# Side-chain changes in a nanobody against a putative quinol monooxygenase

The surface covered by this nanobody, on a putative quinol monooxygenase from *Undibacterium arcticum*, comprised a helical stretch and neighboring strands, with hydrophobic and charged side chains lying close together.

Target sequence: MNKFVLLVEFQVKPDDLTQFMDLVNANAHASVADEPGCLQFDVMQTLDDPCKVVLYEVYASENAFKEHMAMPHTQSFLAAGKPLVSGQKGLPMSRKAAPPIKHG

Starting nanobody: QVQLQESGGGLEQAGDSLRLSCAASGLTISKDDIGWFRQAPGKEREFVAYIRSGDGSTYYTNSVKGRFTISRDNAKNTVYLQMNSLKPEDTAVYYCARLEIDIRNGSFEFEFYWGQGTQVTVSS

Computed backbone of the complex, before any changes:
Amino acid sequence: MNKFVLLVEFQVKPDDLTQFMDLVNANAHASVADEPGCLQFDVMQTLDDPCKVVLYEVYASENAFKEHMAMPHTQSFLAAGKPLVSGQKGLPMSRKAAPPIKHG
Amino acid sequence: QVQLQESGGGLEQAGDSLRLSCAASGLTISKDDIGWFRQAPGKEREFVAYIRSGDGSTYYTNSVKGRFTISRDNAKNTVYLQMNSLKPEDTAVYYCARLEIDIRNGSFEFEFYWGQGTQVTVSS
């Protein structure tokens, strides 16, 4: 089955960036550690705006993503993180191809 | 308009029990995901418990597992949080919330719809 992929952008309020990064990093680690269906959860900052935080999330299925949304660590992150951002948007996708990753 | 109203908070002693209620209007609780969150002074609002629409699966933060139970009464359109074996660290304003997640129409968005909160205070 195709993997369910979510690309999420947050525009973080500058005064809240450290707090937001702590919250999102904790959520990313918990998601991979505690959810068998969360295959990858990368946290990134754009090079020209460190307050633009981008998440790249890979789930085994859409149901796995729905389970992720129900997890306590996810709910806590969303509730605590929402006031720290001025904008958010996400793009759900189906992964059609995944050539082998080269390790560097 | 979605409206959530919490009730049942109060001052309790450690070891006591308390039941919070979340009455909903503008939604049907059996078709929506409803959760309880809490916020202690000077801390971030944190997840406590969640009941999923459909199959009614329940989820709890680790610090309340075995002590708190979330449930719903569809006839009363109400979600409950039964809090047993209360501890001083349970002291917080408790909020009922609906988390709306939308992944249709090619976008992911989420929004919380919060109640006004009910204070729970647990003295040692």

Residues are numbered sequentially along each chain, without an antibody numbering scheme. All structures were computed, and every outcome came from comparing predicted interfaces rather than from measurement. Each mutant was made from the best design so far, called the incumbent.

## Ser107Thr + Phe112Leu

In complex with the target, Ser107Thr + Phe112Leu was predicted to bind far less favorably than the starting design. In the binder's CDR3 loop, Ser107 had hydrogen-bonded to the backbone of target Gly90, while Phe112 lay against target Leu78 and Ala79. The mutant could not be placed reliably, and neither change could be blamed separately.

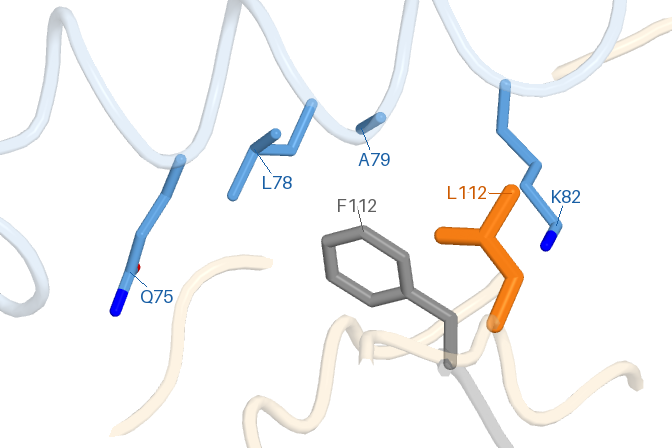
Phe112Leu is shown with the old side chain gray, the new one orange, and target Gln75, Leu78, Ala79 and Lys82 blue. In every panel, a dashed line is a polar contact in that particular model; the text goes by what most predictions agree on, which may be fewer bonds.

## Ser107Arg + Phe110Tyr

Ser107Arg + Phe110Tyr was expected to bind more tightly, and it became the incumbent. Arg107 gave up serine's hydrogen bond and only grazed target Gly90 and Pro92. Tyr110 preserved the aromatic packing against target Phe10, Leu78, Lys82 and Gln88, keeping a backbone hydrogen bond to Lys82 but losing that to Gln88. These contacts did not explain the gain.

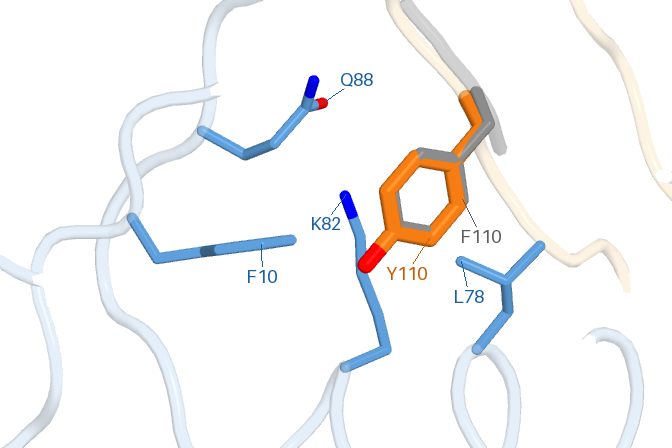
Phe110Tyr is shown beside target Phe10, Leu78, Lys82 and Gln88.

## Phe108Gln + Tyr110Val

Phe108Gln + Tyr110Val was flagged for a large predicted loss of affinity. Binder Phe108 had contacted target Leu6, Val8, Phe65, Met69 and Gly90, with backbone hydrogen bonds to Gln88 and Gly90. With both CDR3 rings replaced, no dependable binding geometry emerged, plausibly because polar glutamine and small valine could not cover the same hydrophobic surface.

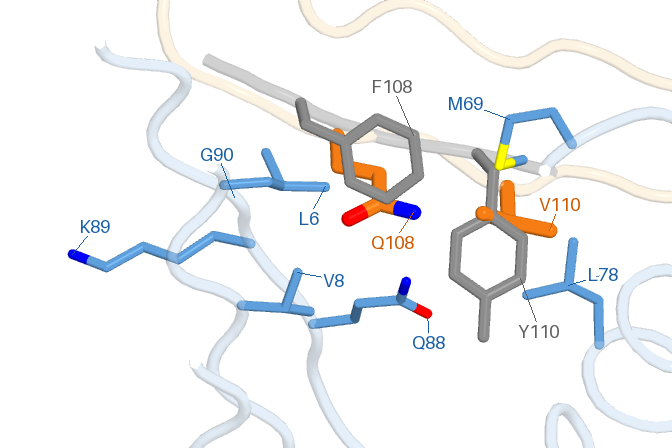
Phe108Gln + Tyr110Val is shown among target residues including Leu6, Val8, Met69 and Leu78.

## Ile103Val + Phe112Tyr

In this binder, Ile103Val + Phe112Tyr sharply reduced predicted binding. Ile103 in CDR3 had rested on target Phe4, Phe65 and Pro92, and binder Phe112 on target Leu78 and Ala79. Removing a methyl group and adding a hydroxyl left the complex uncertain, with no new contacts to explain why.

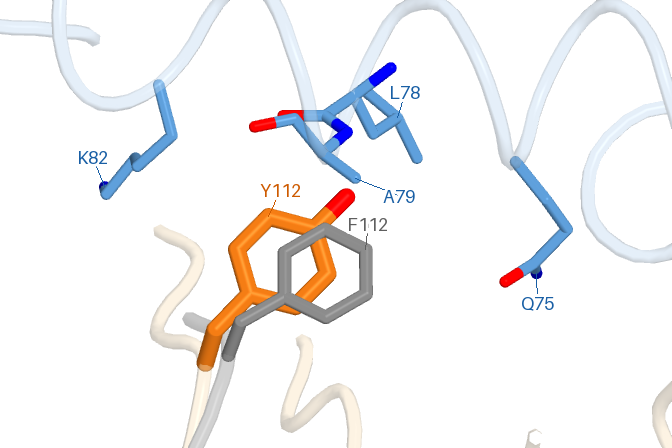
Phe112Tyr is overlaid on the incumbent's pose near target Gln75, Leu78, Ala79 and Lys82.

## Arg107Glu + Phe108Trp

The computed consequence of Arg107Glu + Phe108Trp was a large loss in binding, and the mutant found no convincing placement. Tryptophan may have been too bulky for the site at target Leu6 and Val8, although the charge reversal at lightly engaged binder position 107 could also have contributed.

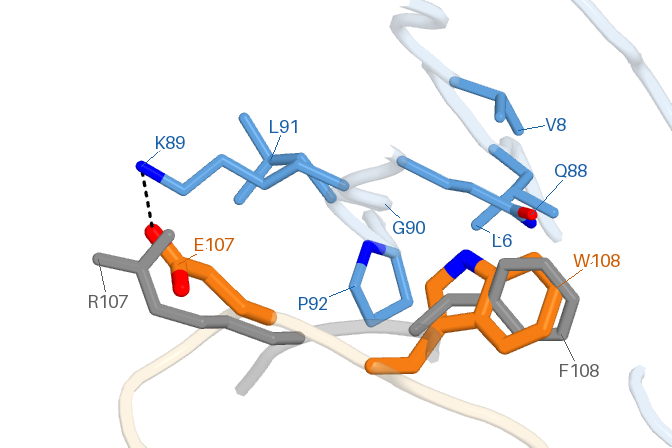
Arg107Glu + Phe108Trp is shown with target Leu6, Val8 and Gln88 through Pro92.

## Phe112Glu

The Phe112Glu mutant was predicted to gain affinity and was carried forward. Glutamate made no persistent contact, but binder Leu99 took over the ring's packing against target Leu78 and Ala79 and added a backbone hydrogen bond to target Gln75. This rearrangement apparently outweighed losses elsewhere: binder Tyr59 lost its hydrogen bond to target Glu67, and binder Phe108 no longer lay against target Phe65 and Met69.

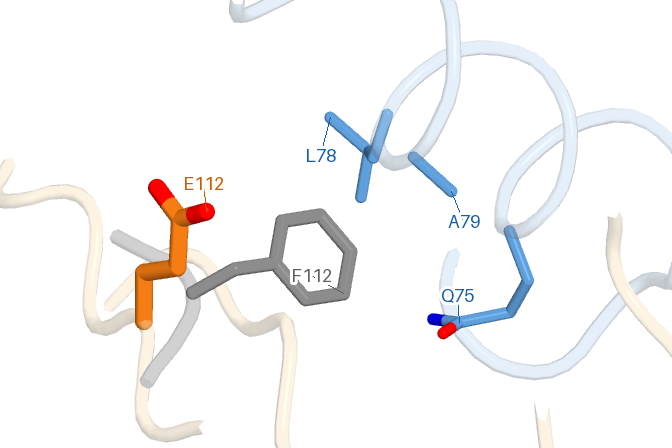
Phe112Glu is shown beside target Gln75, Leu78 and Ala79.

## Arg107Tyr + Glu111Lys

Arg107Tyr + Glu111Lys was computed to bind much less favorably than the incumbent. Binder Arg107 had only brushed target Pro92, and binder Glu111, originally paired with target Lys82, by now had no lasting partner. Lost contacts therefore did not explain the mutant's uncertain placement, though repulsion between the new lysine and Lys82 was one possibility.

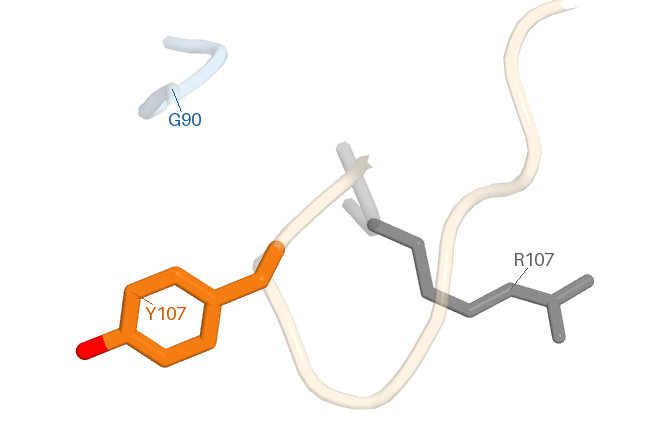
Arg107Tyr is overlaid on the incumbent's pose near target Gly90.

## Arg52His + Ile101Leu

Arg52His + Ile101Leu was expected to bind far more weakly. Arg52 in CDR2 had formed a salt bridge with target Glu67, and Ile101 in CDR3 had touched target Phe65 and Met69. No reliable complex emerged. Histidine, shorter and mostly neutral, probably could not sustain the bridge, but leucine's different branching may also have mattered.

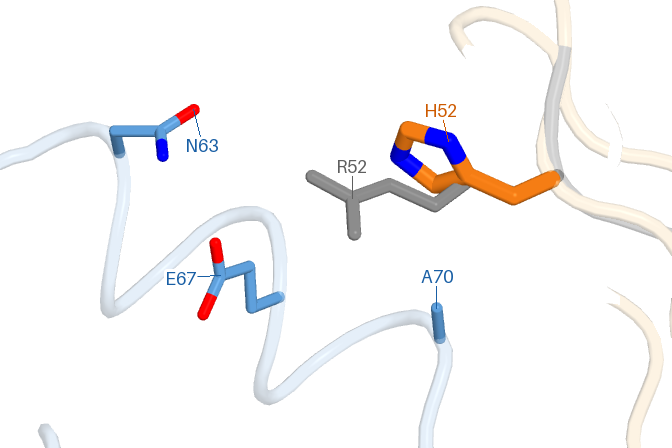
Arg52His is overlaid on the incumbent's pose near target Asn63, Glu67 and Ala70.

## Leu99Asn + Ile103Lys

The prediction for Leu99Asn + Ile103Lys signalled a large loss of affinity. Binder Leu99 had covered target Leu78 and Ala79, and binder Ile103 target Phe4, Glu62 and Phe65. The mutant's orientation was unresolved, suggesting that polar side chains suited one or both of these largely hydrophobic patches poorly.

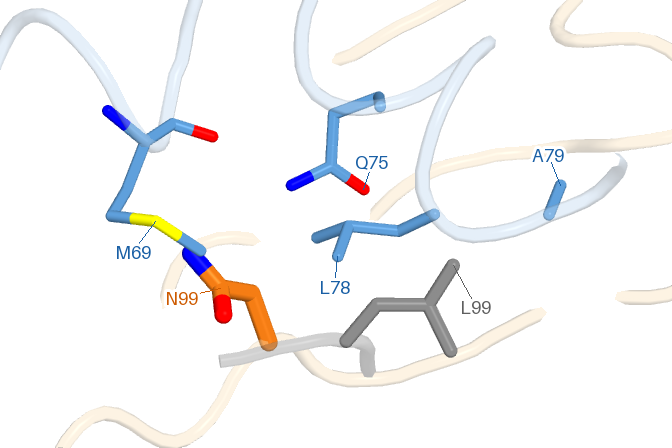
Leu99Asn is overlaid on the incumbent's pose near target Met69, Gln75, Leu78 and Ala79.

## Tyr50Leu

Tyr50Leu alone greatly reduced modelled binding. This CDR2 tyrosine had lain against target Ala70 and Gln75, and with leucine the nanobody could not be positioned with confidence. Hydrophobic character thus seemed insufficient, and the reach or flat face of the ring probably mattered.

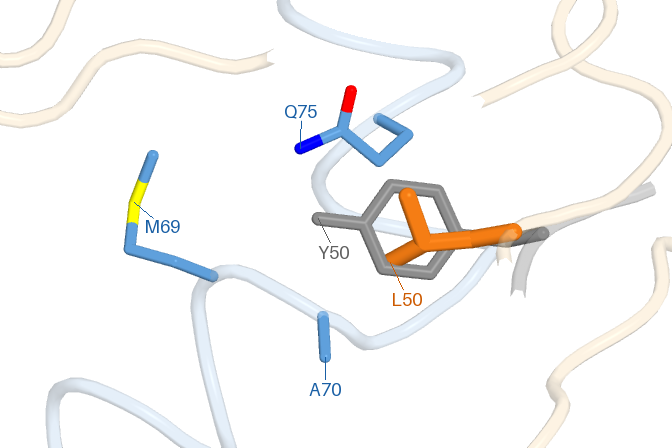
Tyr50Leu is shown beside target Met69, Ala70 and Gln75.

## Asp32Tyr

Asp32Tyr made essentially no difference to computed complex formation and was not retained. Neither residue at this CDR1 position consistently reached the target, which probably explained why so different a side chain was tolerated.

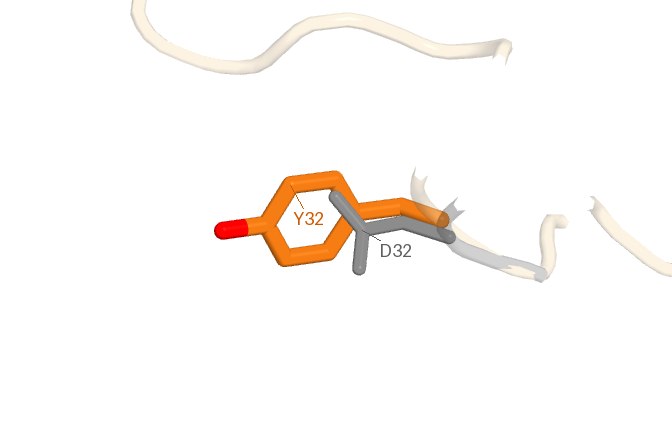
Asp32Tyr is shown with no target residue near enough to draw.

## Tyr110Gly

The Tyr110Gly mutant was predicted to lose much of its affinity. The incumbent's tyrosine had leaned on target Leu78 and Lys82, whereas glycine gave no trustworthy complex. Glycine removes the side chain and frees the backbone, so both lost packing and a looser CDR3 were plausible causes.

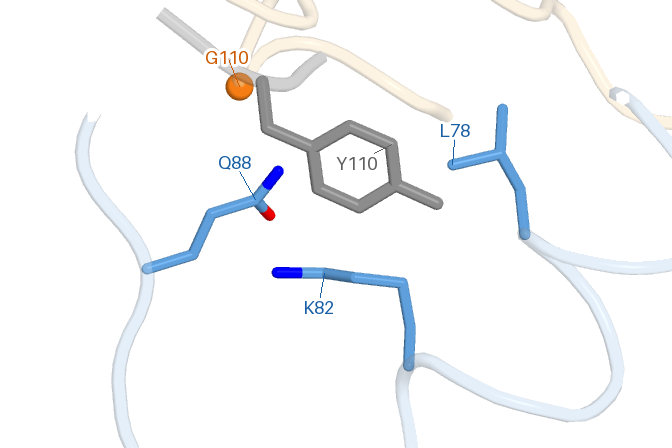
Tyr110Gly is overlaid on the incumbent's pose near target Leu78, Lys82 and Gln88.

## Glu100Arg + Ile103Leu

In complex with the target, Glu100Arg + Ile103Leu was predicted to bind less favorably. In CDR3, Arg100 only skimmed target Met69, against which glutamate had packed, while Leu103 kept isoleucine's partners. Framework Arg45 gained contact with target Ala79, but binder Phe108 lost target Pro92. Either the reversed charge or the altered branching could have disturbed the loop's fit.

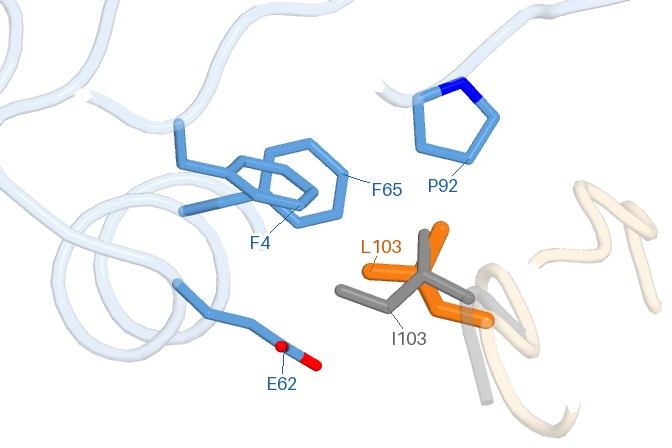
Ile103Leu is shown beside target Phe4, Glu62, Phe65 and Pro92.

## Phe108Val

Much weaker binding was expected of Phe108Val. The binder's ring had spanned target Leu6, Val8, Gln88, Lys89, Gly90 and Pro92, and the mutant had no well-defined binding mode. Valine, although hydrophobic, was presumably too small to cover these strands.

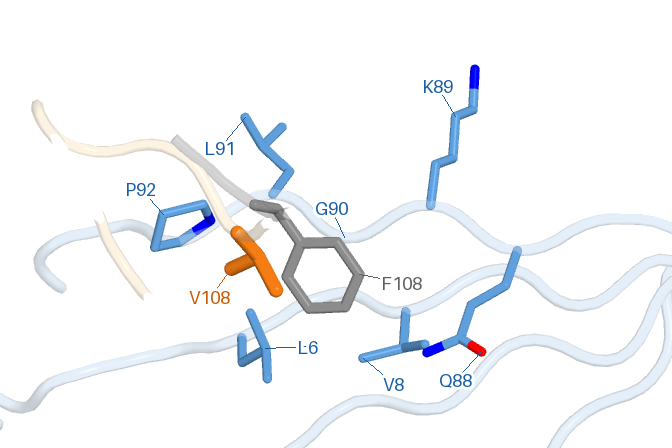
Phe108Val is shown with target Leu6, Val8 and Gln88 through Pro92.

## Tyr50Pro + Arg52Leu

Tyr50Pro + Arg52Leu was flagged for a steep fall in predicted affinity. The changes removed both the ring against target Ala70 and Gln75 and the charge paired with target Glu67, and no credible arrangement remained. Proline may also have distorted the CDR2 backbone.

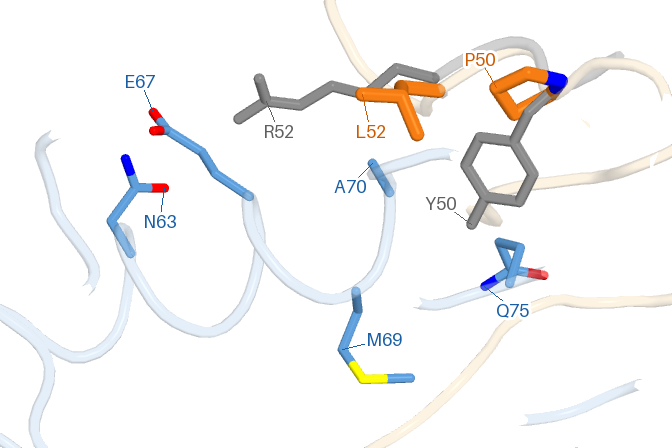
Tyr50Pro + Arg52Leu is overlaid on the incumbent's pose near target residues including Glu67, Ala70 and Gln75.

## Leu99Val + Tyr110Asp

Leu99Val + Tyr110Asp strongly reduced predicted binding. Both original side chains had touched target Leu78, and the mutant could not be seated reliably. A shorter residue at binder position 99 and a small acid at 110 probably left that hydrophobic patch poorly covered.

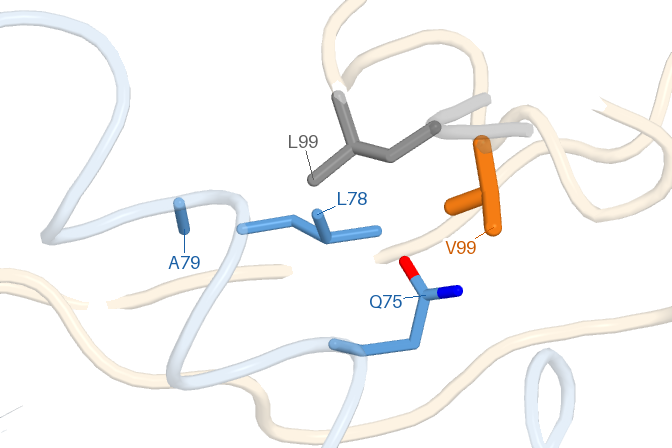
Leu99Val is shown beside target Gln75, Leu78 and Ala79.

## Asp55Ser + Ser57Lys

For Asp55Ser + Ser57Lys, the computed consequence was a gain in binding, and both changes were kept. Neither CDR2 position had held a steady contact. Ser55 still made none, but Lys57 formed a salt bridge with target Glu67, to which binder Tyr59 regained its hydrogen bond. Binder Arg52 and Ile103 added packing against target Lys66 and Pro92, respectively. A more positive loop plausibly suited Glu67, though neither change was tested alone.

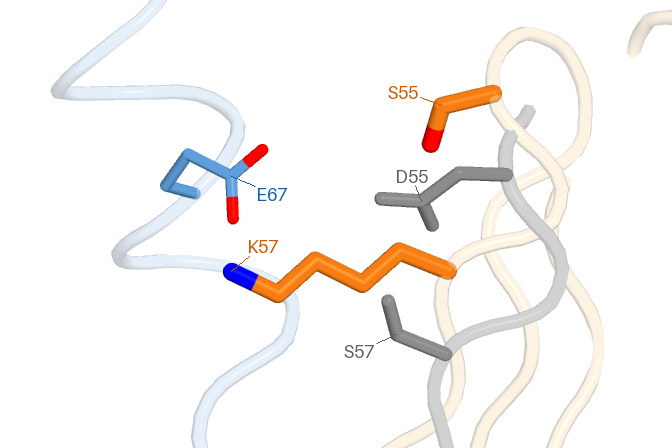
Asp55Ser + Ser57Lys is shown with target Glu67.

## Glu100Val

The Glu100Val mutant was predicted to keep roughly the incumbent's affinity and was not adopted. Valine made only glancing contact with target Met69, and binder Arg52 lost its packing against target Glu67. Neither an acid at binder position 100 nor its close contact with Met69 therefore seemed essential.

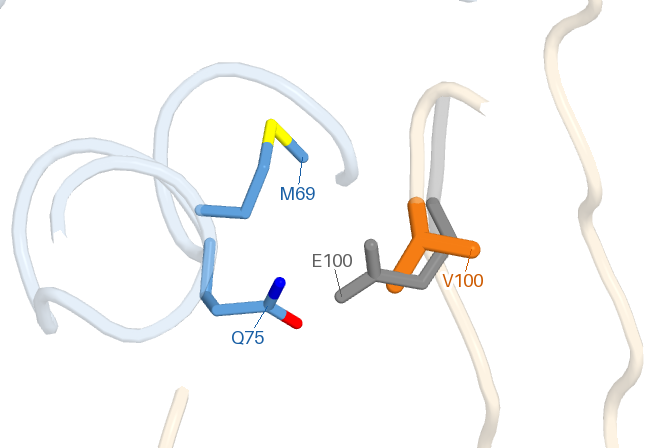
Glu100Val is shown beside target Met69 and Gln75.

## Glu100Asp + Ile103Val

Glu100Asp + Ile103Val was predicted to bind the target more favorably, and it became the incumbent. Asp100 scarcely reached target Met69, Val103 retained target Phe4, Glu62, Phe65 and Pro92, and binder Arg52 lost packing against target Glu67. The contacts offered no clear reason for the gain. Ile103Val had earlier accompanied a large predicted loss, so that result probably reflected Phe112Tyr or the different background.

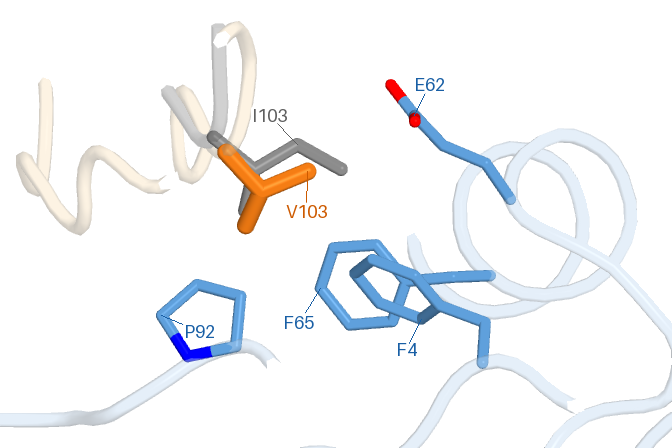
Ile103Val is shown beside target Phe4, Glu62, Phe65 and Pro92.

## What the target wants from a binder

The best design combined Asp55Ser + Ser57Lys + Glu100Asp + Ile103Val + Ser107Arg + Phe110Tyr + Phe112Glu. Its interface was modelled with confidence, and it was predicted to bind far better than the starting nanobody.

Final sequence: QVQLQESGGGLEQAGDSLRLSCAASGLTISKDDIGWFRQAPGKEREFVAYIRSGSGKTYYTNSVKGRFTISRDNAKNTVYLQMNSLKPEDTAVYYCARLDIDVRNGRFEYEEYWGQGTQVTVSS

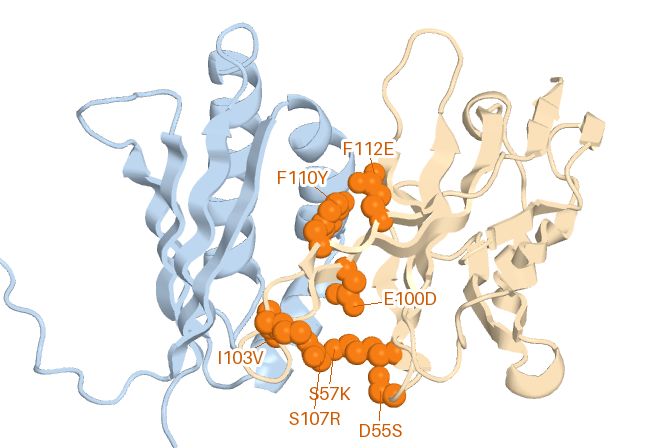
The whole final complex is shown with the target pale blue, the binder pale orange, and side chains differing from the start as orange spheres.

The predictions favored a CDR3 that presented hydrophobic side chains: Phe108 on the target's strands, Ile101 and Val103 around target Phe65, and Leu99 and an aromatic residue at 110 around target Leu78. Framework Phe37, Phe47 and Trp114 extended this coverage along the helix, although they were never varied.

In CDR2, the predictions favored Tyr50 against target Ala70 and Gln75, with positive charge and hydrogen-bond donors facing target Glu67. Binder Arg52 and Tyr59 supplied these in the final model, whereas the Lys57 salt bridge was no longer among the main contacts.

The clearest changes to avoid were replacements of the rings at binder positions 50, 108 and 110 with smaller, nonaromatic residues, each of which alone caused a large predicted loss. Not every ring was needed, however: at binder position 112, the predictions favored a glutamate that left the packing to Leu99.